Interface mutants of a nanobody modelled against an Hpt domain-containing protein

The starting design was a 123-residue nanobody (VHH) that sat against a mostly helical surface of an Hpt domain-containing protein from Alphaproteobacteria, using all three complementarity-determining regions (CDRs) and part of its framework. All structures and binding outcomes described here were computed, and none was measured.

Target sequence, possibly one domain of the protein: MAIASLARPESRPDTTPPIDLVALAGNTLGNRDLEREVLRMFKAQSRSMMSRISSEMTPAVRSDLIHTLKGSARAVGALQVALVCEGIEAELAADHDPTLISLKQAVADANSYIEDLLDG

Starting design: EVQLLESGGGEVQPGGSLRLSCAASGFTLDVLLESWYRQAPGKQREWVSVILFDGITNYAESVKGRFTISRDNAKNTLYLQMSSLRAEDTAVYYCAKVVARPGSDSGRGDDYWGQGTLVTVKP

The two are predicted to dock like this:
Amino acid sequence: MAIASLARPESRPDTTPPIDLVALAGNTLGNRDLEREVLRMFKAQSRSMMSRISSEMTPAVRSDLIHTLKGSARAVGALQVALVCEGIEAELAADHDPTLISLKQAVADANSYIEDLLDG
Amino acid sequence: EVQLLESGGGEVQPGGSLRLSCAASGFTLDVLLESWYRQAPGKQREWVSVILFDGITNYAESVKGRFTISRDNAKNTLYLQMSSLRAEDTAVYYCAKVVARPGSDSGRGDDYWGQGTLVTVKP
């Protein structure tokens, strides 16, 4: 079929919520109390870590901070945050100085979504 | 094969203490989170404590201030220090680990459970 006349002409198959709820549920073993606590922990830790990453001048320490944020993001299903962290890790490993604009946006998007989840 | 083995359970009087251990074998890396759960006979399994990749911990309200989760990465062992034990803490305690899937762009990991260790707090 060359072109569909469906109601979604500009479909975006990669439009993904900032938190993958299926991954979150699986990683927290179906426990709602744990889901909520891990989301709260991520929101607090990601904000603290963004501040530290932004001000850290030592590449090895920056890389460790990025790695930690990636692990925390994967645990809660913040997949775009984890993906951006992987890219930054690769740039740091290649002695490049990465920009943080995409990471800041991904973290802000994730935390805004988390706030909506926790407030109901 | 990934295997988790809990130990340290037993009988204790109210107010007593126990330390549970969860030794892991077969793991290589990329543990996303580690946790303790418990299940009393005839009841649903409930979360007790969690430790995240960065070492940050949290606890179910019912055990906060009485239980401490920790891990020793060199020994690949997770611990639960339990104090001020009460009759309602009687349960089989399980450790669980969620491990990232290699090469997956999904955030979902694979979960692994131990066989459990029984803690009995005598009335």
């Amino acid at each position: 079929m060359a072109i569909a006349s469906l109601a979604r002409p500009e479909s975006r198959p990669d439009t993904t919520p900032p938190i993958d709820l299926v991954a979150l549920a699986g990683n927290t073993l179906g426990n709602r109390d744990l889901e909520r606590e891990v989301l709260r922990m991520f929101k607090a830790q990601s904000r603290s870590m963004m501040s530290r990453i932004s001000s850290e001048m030592t590449p090895a320490v920056r890389s460790d901070l990025i790695h930690t944020l990636k692990g925390s993001a994967r645990a809660v299903g913040a997949l775009q945050v984890a993906l951006v962290c992987e890219g930054i890790e690769a740039e740091l490993a290649a002695d490049h100085d990465p920009t943080l604009i995409s990471l800041k946006q991904a973290v802000a998007d994730a935390n805004s979504y988390i706030e909506d989840l926790l407030d109901g | 094969e990934v295997q988790l083995l809990e130990s340290g359970g037993g009988e204790v009087q109210p107010g007593g203490s126990l330390r549970l251990s969860c030794a892991a074998s077969g793991f290589t890396l990329d543990v996303l989170l580690e946790s303790w759960y418990r299940q009393a006979p005839g009841k649903q399994r409930e979360w007790v404590s969690v430790i995240l990749f960065d070492g940050i911990t949290n606890y179910a309200e019912s055990v906060k201030g009485r239980f401490t989760i920790s891990r020793d990465n060199a020994k690949n062992t997770l611990y639960l220090q339990m104090s001020s034990l009460r009759a309602e803490d009687t349960a089989v305690y399980y450790c669980a680990k969620v491990v990232a899937r290699p090469g997956s762009d999904s955030g979902r990991g694979d979960d692994y459970w131990g066989q459990g260790t029984l803690v009995t707090v005598k009335p």

Residues are numbered sequentially along each chain, not by an antibody scheme, and belong to the binder unless assigned to the target. In CDR1, Leu32 rested against target Arg74 and Ala75. CDR2 gathered Val50, Leu52, Ile56 and Asn58 around target Met41, while Phe53 lay against target His67, Thr68 and Gly71. In CDR3, the backbones of Gly107 and Gly109 hydrogen-bonded to target Asn27. Target Leu29, a loop residue, was met by Val98, Asp111 and the framework aromatics Tyr37 and Trp113. Each mutant was built on and compared with the baseline, meaning the best design up to that point.

The CDR3 mutation p.Arg108Leu left predicted affinity about the same and was not retained. Arginine had rested on target Ala23, whereas leucine lay against target Gly26. Trading one small helical contact for another, and removing the positive charge, appeared to matter little.

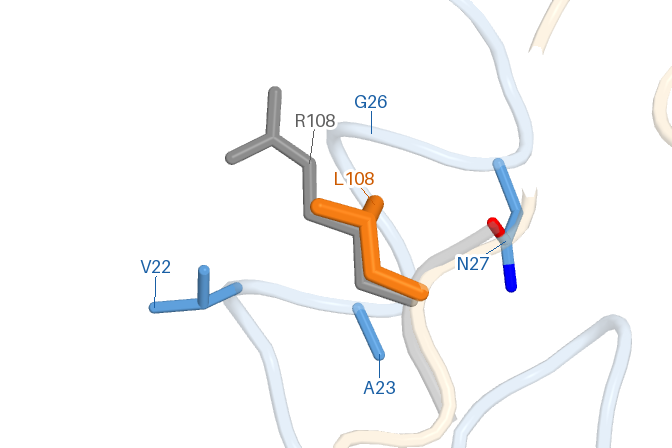
Close-up of p.Arg108Leu with target Val22, Ala23, Gly26 and Asn27, showing the old side chain in gray, the new one in orange and target residues in blue. Each close-up shows one of several predicted models, with close polar atoms joined by dashes; only those that persist from model to model count as bonds in the text.

With p.Asp111His, also in CDR3, the calculation showed no clear preference, so the baseline stood. Histidine kept the aspartate's contact with target Leu29 and added packing and a hydrogen bond to the backbone of target Gly26. Elsewhere, Asp30 formed a salt bridge with target Arg74. These additions did not translate into a predicted gain.

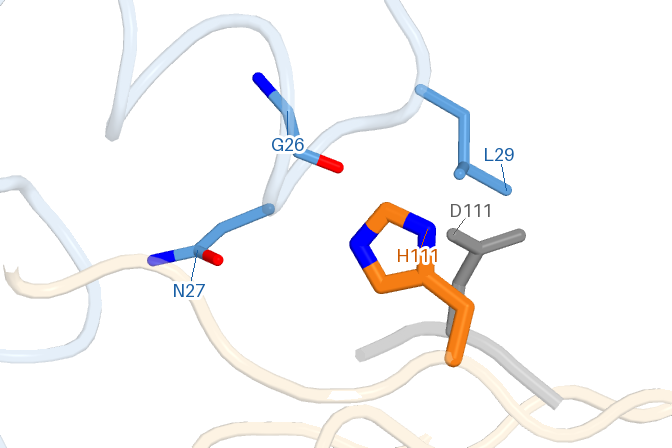
The p.Asp111His mutation beside target Gly26, Asn27 and Leu29.

The mutant p.Arg108Val was predicted to bind about as well as the baseline and was set aside. Valine preserved the contact with target Ala23 and also reached target Val22, a reasonable nonpolar match, while Asp54 lost its contact with target Thr68.

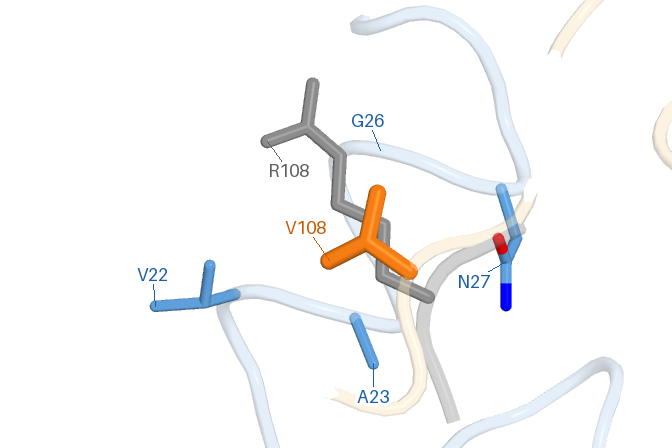
The p.Arg108Val mutation with target Val22, Ala23, Gly26 and Asn27.

Predicted affinity for p.Arg108Met was essentially unchanged, and arginine stayed. Like valine, methionine touched target Val22 as well as Ala23. Asp54 gained a hydrogen bond to target Ser72, and Leu32 lost contact with target Arg74. Covering this small nonpolar patch seemed to offer no net benefit.

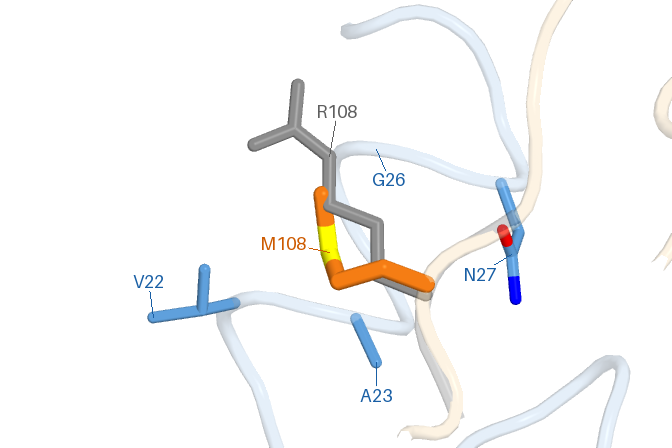
View of p.Arg108Met near target Val22, Ala23, Gly26 and Asn27.

The CDR3 mutation p.Gly109Lys decreased predicted affinity and was rejected. Glycine had hydrogen-bonded through its backbone to target Asn27. The lysine could not be placed reliably, so its contacts remained unknown. One possibility is that the loop needs glycine's small size or backbone freedom to approach this helix.

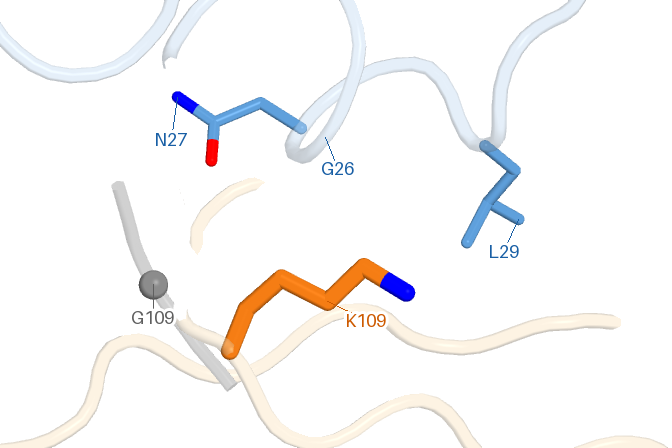
The p.Gly109Lys mutation with target Gly26, Asn27 and Leu29.

In CDR2, p.Asn58Ser increased predicted affinity and entered the baseline. Serine kept the hydrogen bond to target Glu37 and the contact with target Met41, and now also lay closely against that glutamate. Asp54 drew away from target Thr68. The shorter side chain may have fitted more easily against the helix while still offering the carboxylate a hydrogen-bond donor.

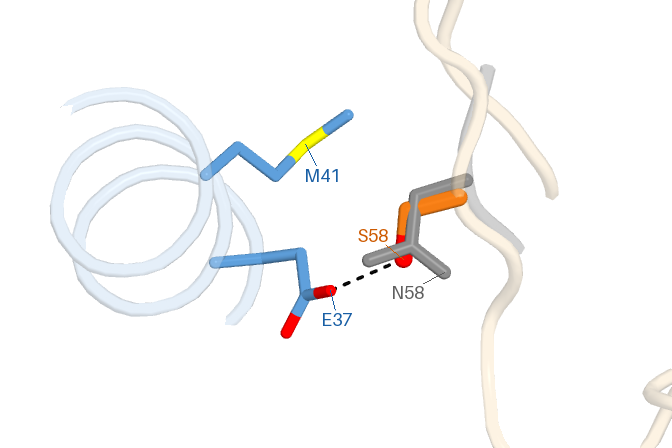
Close-up of p.Asn58Ser with target Glu37 and Met41.

The combination p.Leu33Ile + p.Leu52Tyr + p.Gly109Ala, spanning all three CDRs, was predicted to bind far more weakly and was discarded. Ile33 added target Ala75 to the existing contact with target Asn27. Tyr52 stayed on target Met41 and extended to target Ser72 and Ala75, hydrogen-bonding to the serine's backbone. However, Ala109 lost the backbone hydrogen bond to target Asn27, Phe53 left target His67, and Ser58 left target Met41. Removal of the glycine or crowding by the tyrosine could have been responsible, but this mutant did not separate them.

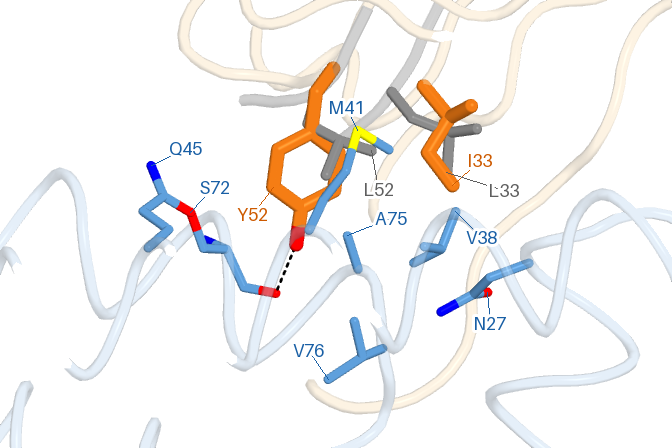
The p.Leu52Tyr and p.Leu33Ile mutations among target Asn27, Met41, Ser72, Ala75 and nearby residues.

For p.Asp54His + p.Ala96Phe + p.Arg108Ala, predicted affinity decreased, and the baseline was kept. In place of marginal contacts, His54 in CDR2 hydrogen-bonded to target Thr68 and Phe96 in CDR3 met target Leu29. Position 108 only grazed the target before and after. Val98 and Asp111 both lost target Leu29, and Ser58 no longer packed against target Glu37. The phenyl ring may have displaced its neighbours, although no single mutation could be blamed.

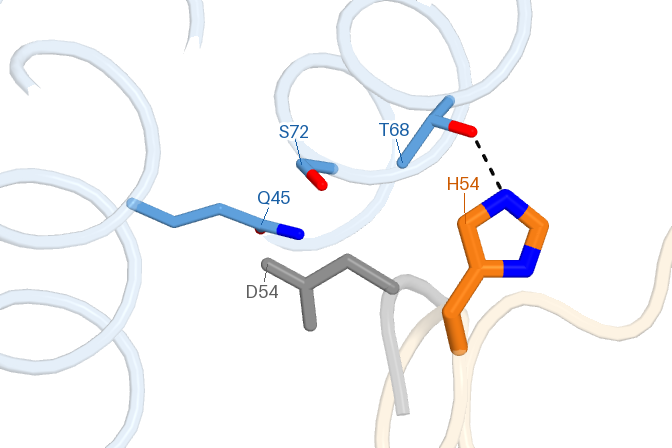
The p.Asp54His mutation with target Gln45, Thr68 and Ser72.

The CDR1 mutant p.Leu33Phe was strongly disfavored by the calculation and was dropped. Leucine had contacted target Asn27, while phenylalanine also reached target Thr28 and Ala75, and Asp54 regained target Thr68. The added contacts did not explain the result. A rigid aromatic ring may simply have been too bulky for the space between these target helices.

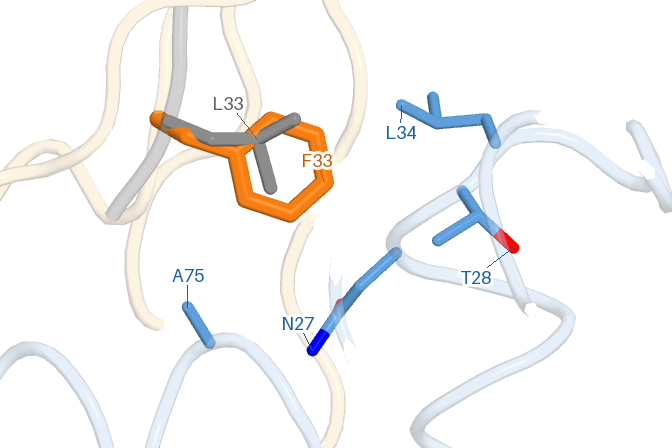
View of p.Leu33Phe with target Asn27, Thr28, Leu34 and Ala75.

The CDR2 mutant p.Ile56Ser was predicted to bind more tightly and became the baseline. Isoleucine had touched target Met41 and Gln45, whereas serine touched only the glutamine. A small hydroxyl side chain may have suited this polar neighbour better than a branched hydrocarbon, although no new hydrogen bond appeared to support that reading.

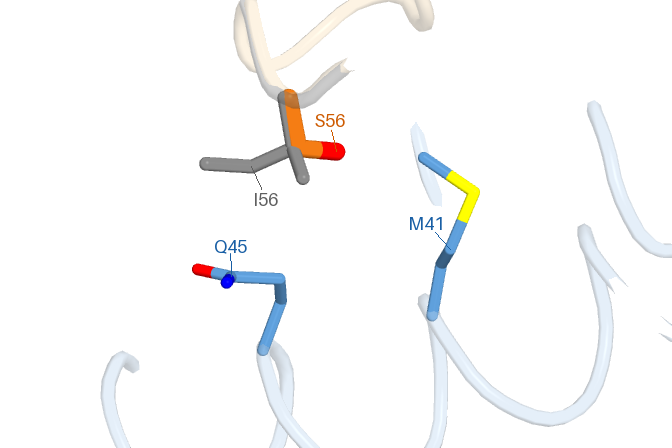
Close-up of p.Ile56Ser with target Met41 and Gln45.

Introducing p.Arg108Gly made no appreciable difference to predicted affinity, and it was not carried forward. The contact with target Ala23 became faint, and Val98 lost target Leu29. Together with the leucine, valine and methionine mutants, this suggested that the side chain at position 108 contributed little.

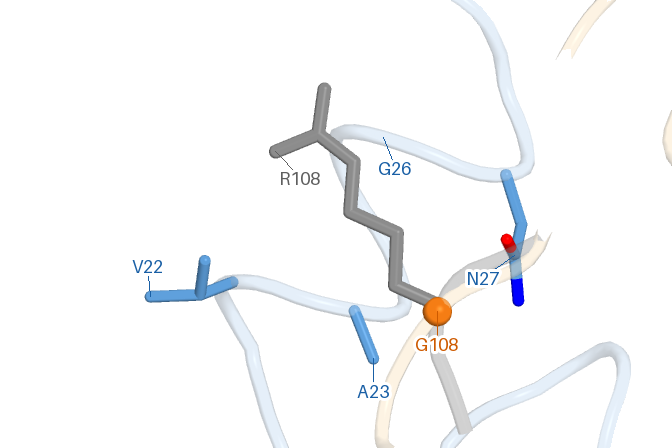
The p.Arg108Gly mutation beside target Val22, Ala23, Gly26 and Asn27.

On its own, p.Leu33Ile increased predicted affinity and joined Ser58 and Ser56 in the baseline. Isoleucine retained target Asn27 and added target Ala75, while the Arg101 backbone gained a hydrogen bond to target Arg74. Because phenylalanine had also reached that alanine, the benefit probably depended on doing so with a compact, beta-branched shape. The result also implied that Tyr52, Ala109 or the combination had caused the earlier loss in the triple mutant containing Ile33.

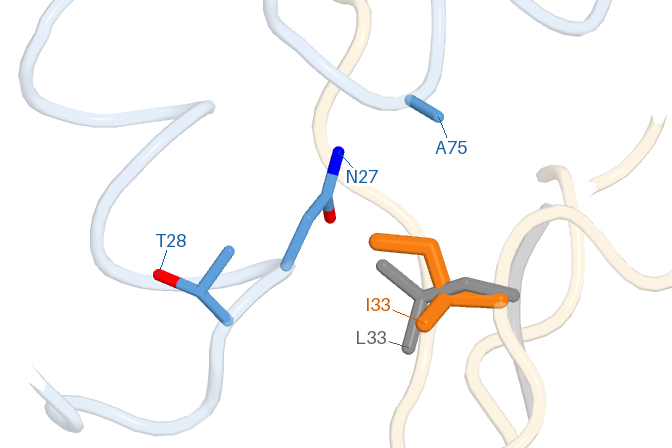
The p.Leu33Ile mutation with target Asn27, Thr28 and Ala75.

At the adjacent position, p.Leu32Gly caused a large decrease in predicted affinity and was rejected. Leucine had covered target Gly71, Arg74 and Ala75, whereas glycine only brushed the alanine. Trp47 lost target Asp33 and Arg108 lost target Ala23, although Ser58 gained packing against target Glu37. Glycine and alanine leave a shallow hollow on a helix face, and the leucine had probably filled it.

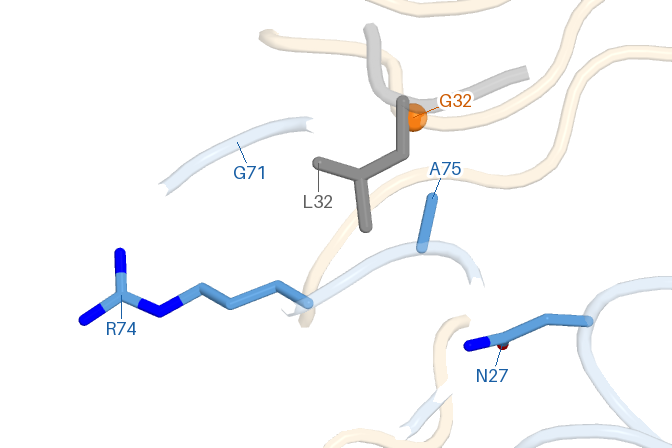
View of p.Leu32Gly with target Asn27, Gly71, Arg74 and Ala75.

The mutant p.Ser58Thr + p.Val98Trp + p.Ser106Arg was predicted to bind much more weakly, leaving the baseline unchanged. Thr58 kept the serine's interactions and added packing against target Glu37. In CDR3, Trp98 gained a hydrogen bond to target Asn27 but gave up target Leu29, and Arg106 firmed up a marginal contact with target Leu79. Backbone hydrogen bonds from Arg101 to target Arg74 and from Gly107 to target Asn27 disappeared, as did the Val50 contact with target Met41. The large indole may have shifted CDR3, but its effect was not isolated.

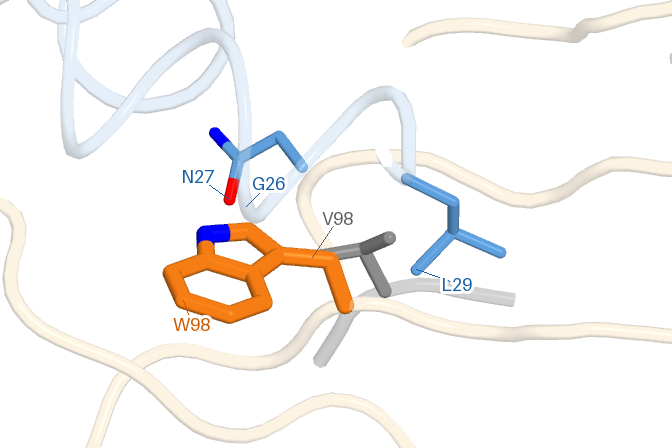
The p.Val98Trp mutation with target Gly26, Asn27 and Leu29.

The CDR3 mutation p.Ala100Glu was neither favored nor disfavored by the calculation and was not adopted. Alanine had scarcely reached target Arg74, whereas glutamate formed a salt bridge with it. Leu52 and Ser58 gained packing against target Val38 and Glu37, respectively. These gains may have been offset by the loss of hydrogen bonds from Tyr37 to the target Thr28 backbone and from the Arg101 backbone to target Arg74.

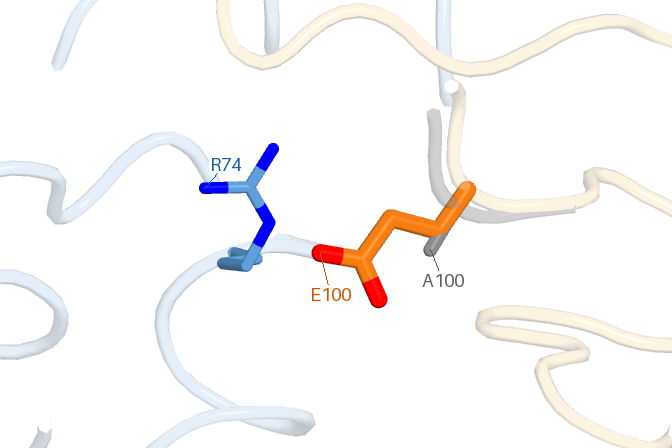
Close-up of p.Ala100Glu with target Arg74.

Combining p.Ile33Leu + p.Arg101Pro + p.Asp105Gly lowered predicted affinity, and none of these was kept. Leu33 lost target Ala75 and only skimmed target Asn27 and Thr28. In CDR3, Pro101 lacked the backbone hydrogen bond to target Arg74, while position 105 remained at the fringe of the interface. The outcome agreed with the earlier preference for Ile33, though proline and glycine could also have altered the loop.

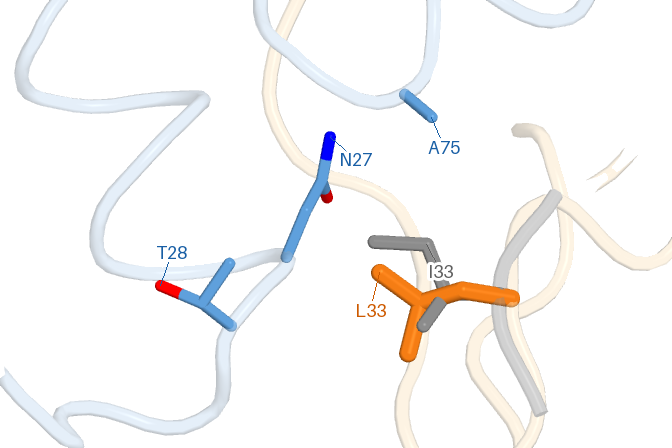
The p.Ile33Leu mutation beside target Asn27, Thr28 and Ala75.

With p.Phe53Met + p.Ser58Gly + p.Asp105Ile, predicted affinity increased, and all three entered the baseline. Met53 kept target His67 and Gly71 but released target Thr68, and Gly58 gave up the hydrogen bond to target Glu37. Asp105 had hardly reached target Leu79, whereas Ile105 settled among target Lys70, Arg74, Ala82, Leu83 and Glu86. Asp30 met target His67, Asp54 hydrogen-bonded to target Ser72, and the Ser104 backbone bonded to target Arg74. In exchange, Tyr37 lost target Asn31, Val98 lost target Leu29, and Gly107 lost its bond to target Asn27. Burial of isoleucine among nonpolar residues and the aliphatic stems of charged ones was a plausible source of the gain, but credit belonged to the set as a whole.

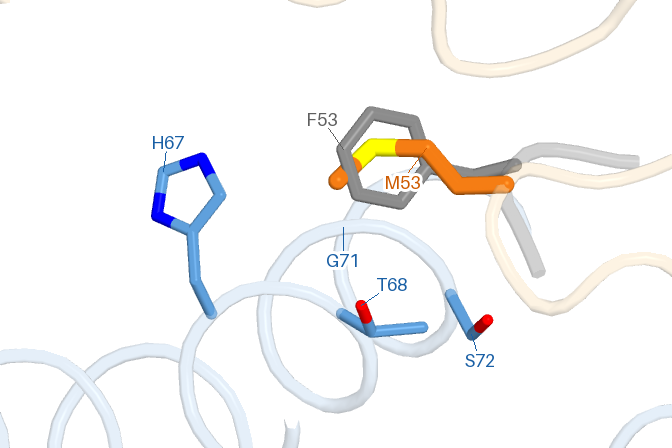
The p.Phe53Met mutation with target His67, Thr68, Gly71 and Ser72.

In CDR3, p.Ser106Tyr left predicted affinity about level and was not retained. Tyrosine lay against target Leu79 as serine had, while Ile105 lost target Lys70 and Glu86. The larger side chain apparently brought no net advantage.

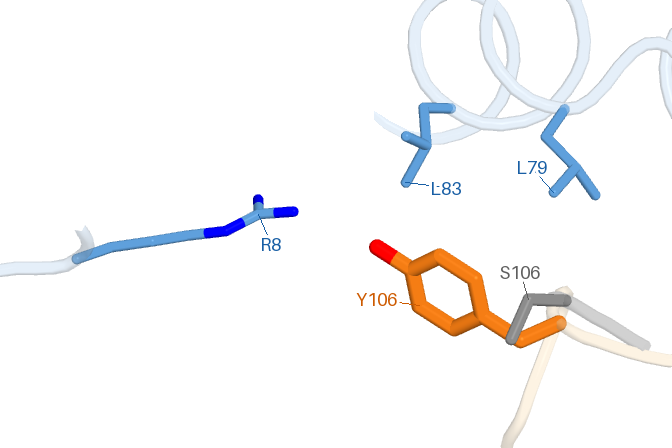
View of p.Ser106Tyr with target Arg8, Leu79 and Leu83.

The best design of the series differed from the start by p.Leu33Ile + p.Phe53Met + p.Ile56Ser + p.Asn58Gly + p.Asp105Ile. It was predicted to bind far more tightly than the starting design, and its interface was modelled with confidence.

Final design: EVQLLESGGGEVQPGGSLRLSCAASGFTLDVLIESWYRQAPGKQREWVSVILMDGSTGYAESVKGRFTISRDNAKNTLYLQMSSLRAEDTAVYYCAKVVARPGSISGRGDDYWGQGTLVTVKP

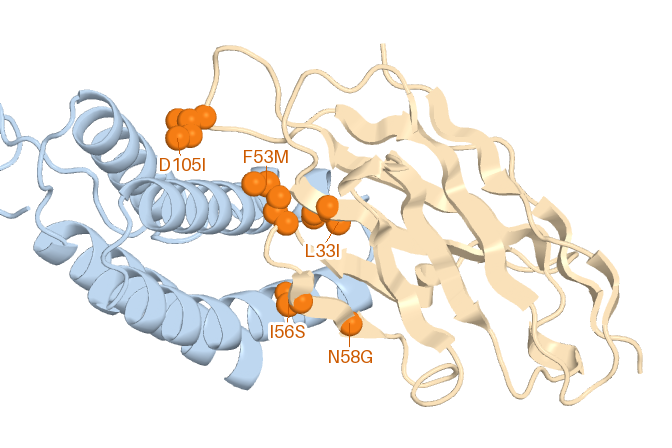
The whole final complex, with the target in pale blue, the binder in pale orange and side chains that differ from the start as orange spheres.

Overall, the predictions favored aliphatic side chains in CDR1: Leu32 over target Gly71, Arg74 and Ala75, and Ile33 between target Asn27 and Ala75. In CDR2 they favored small residues, with serine at 56 and serine or glycine at 58, alongside Val50 and Leu52 on target Met41. In CDR3 they favored keeping Gly109 with its backbone bond to target Asn27. Hydrophobic Ile105 near target Ala82 and Leu83 was supported only together with Met53 and Gly58. The framework aromatics Tyr37 and Trp113 on target Leu29, and Trp47 on target Asp33, Leu34 and Glu37, also carried the modelled interface but were never varied.

The calculation disfavored removing the Leu32 side chain, placing phenylalanine at 33 or lysine at 109, and combinations that put large aromatics at 52, 96 or 98. It was indifferent to the single substitutions tried at 100, 106, 108 and 111. Against this target, side chains that fitted the available space appeared to matter more for predicted affinity than extra contacts or salt bridges.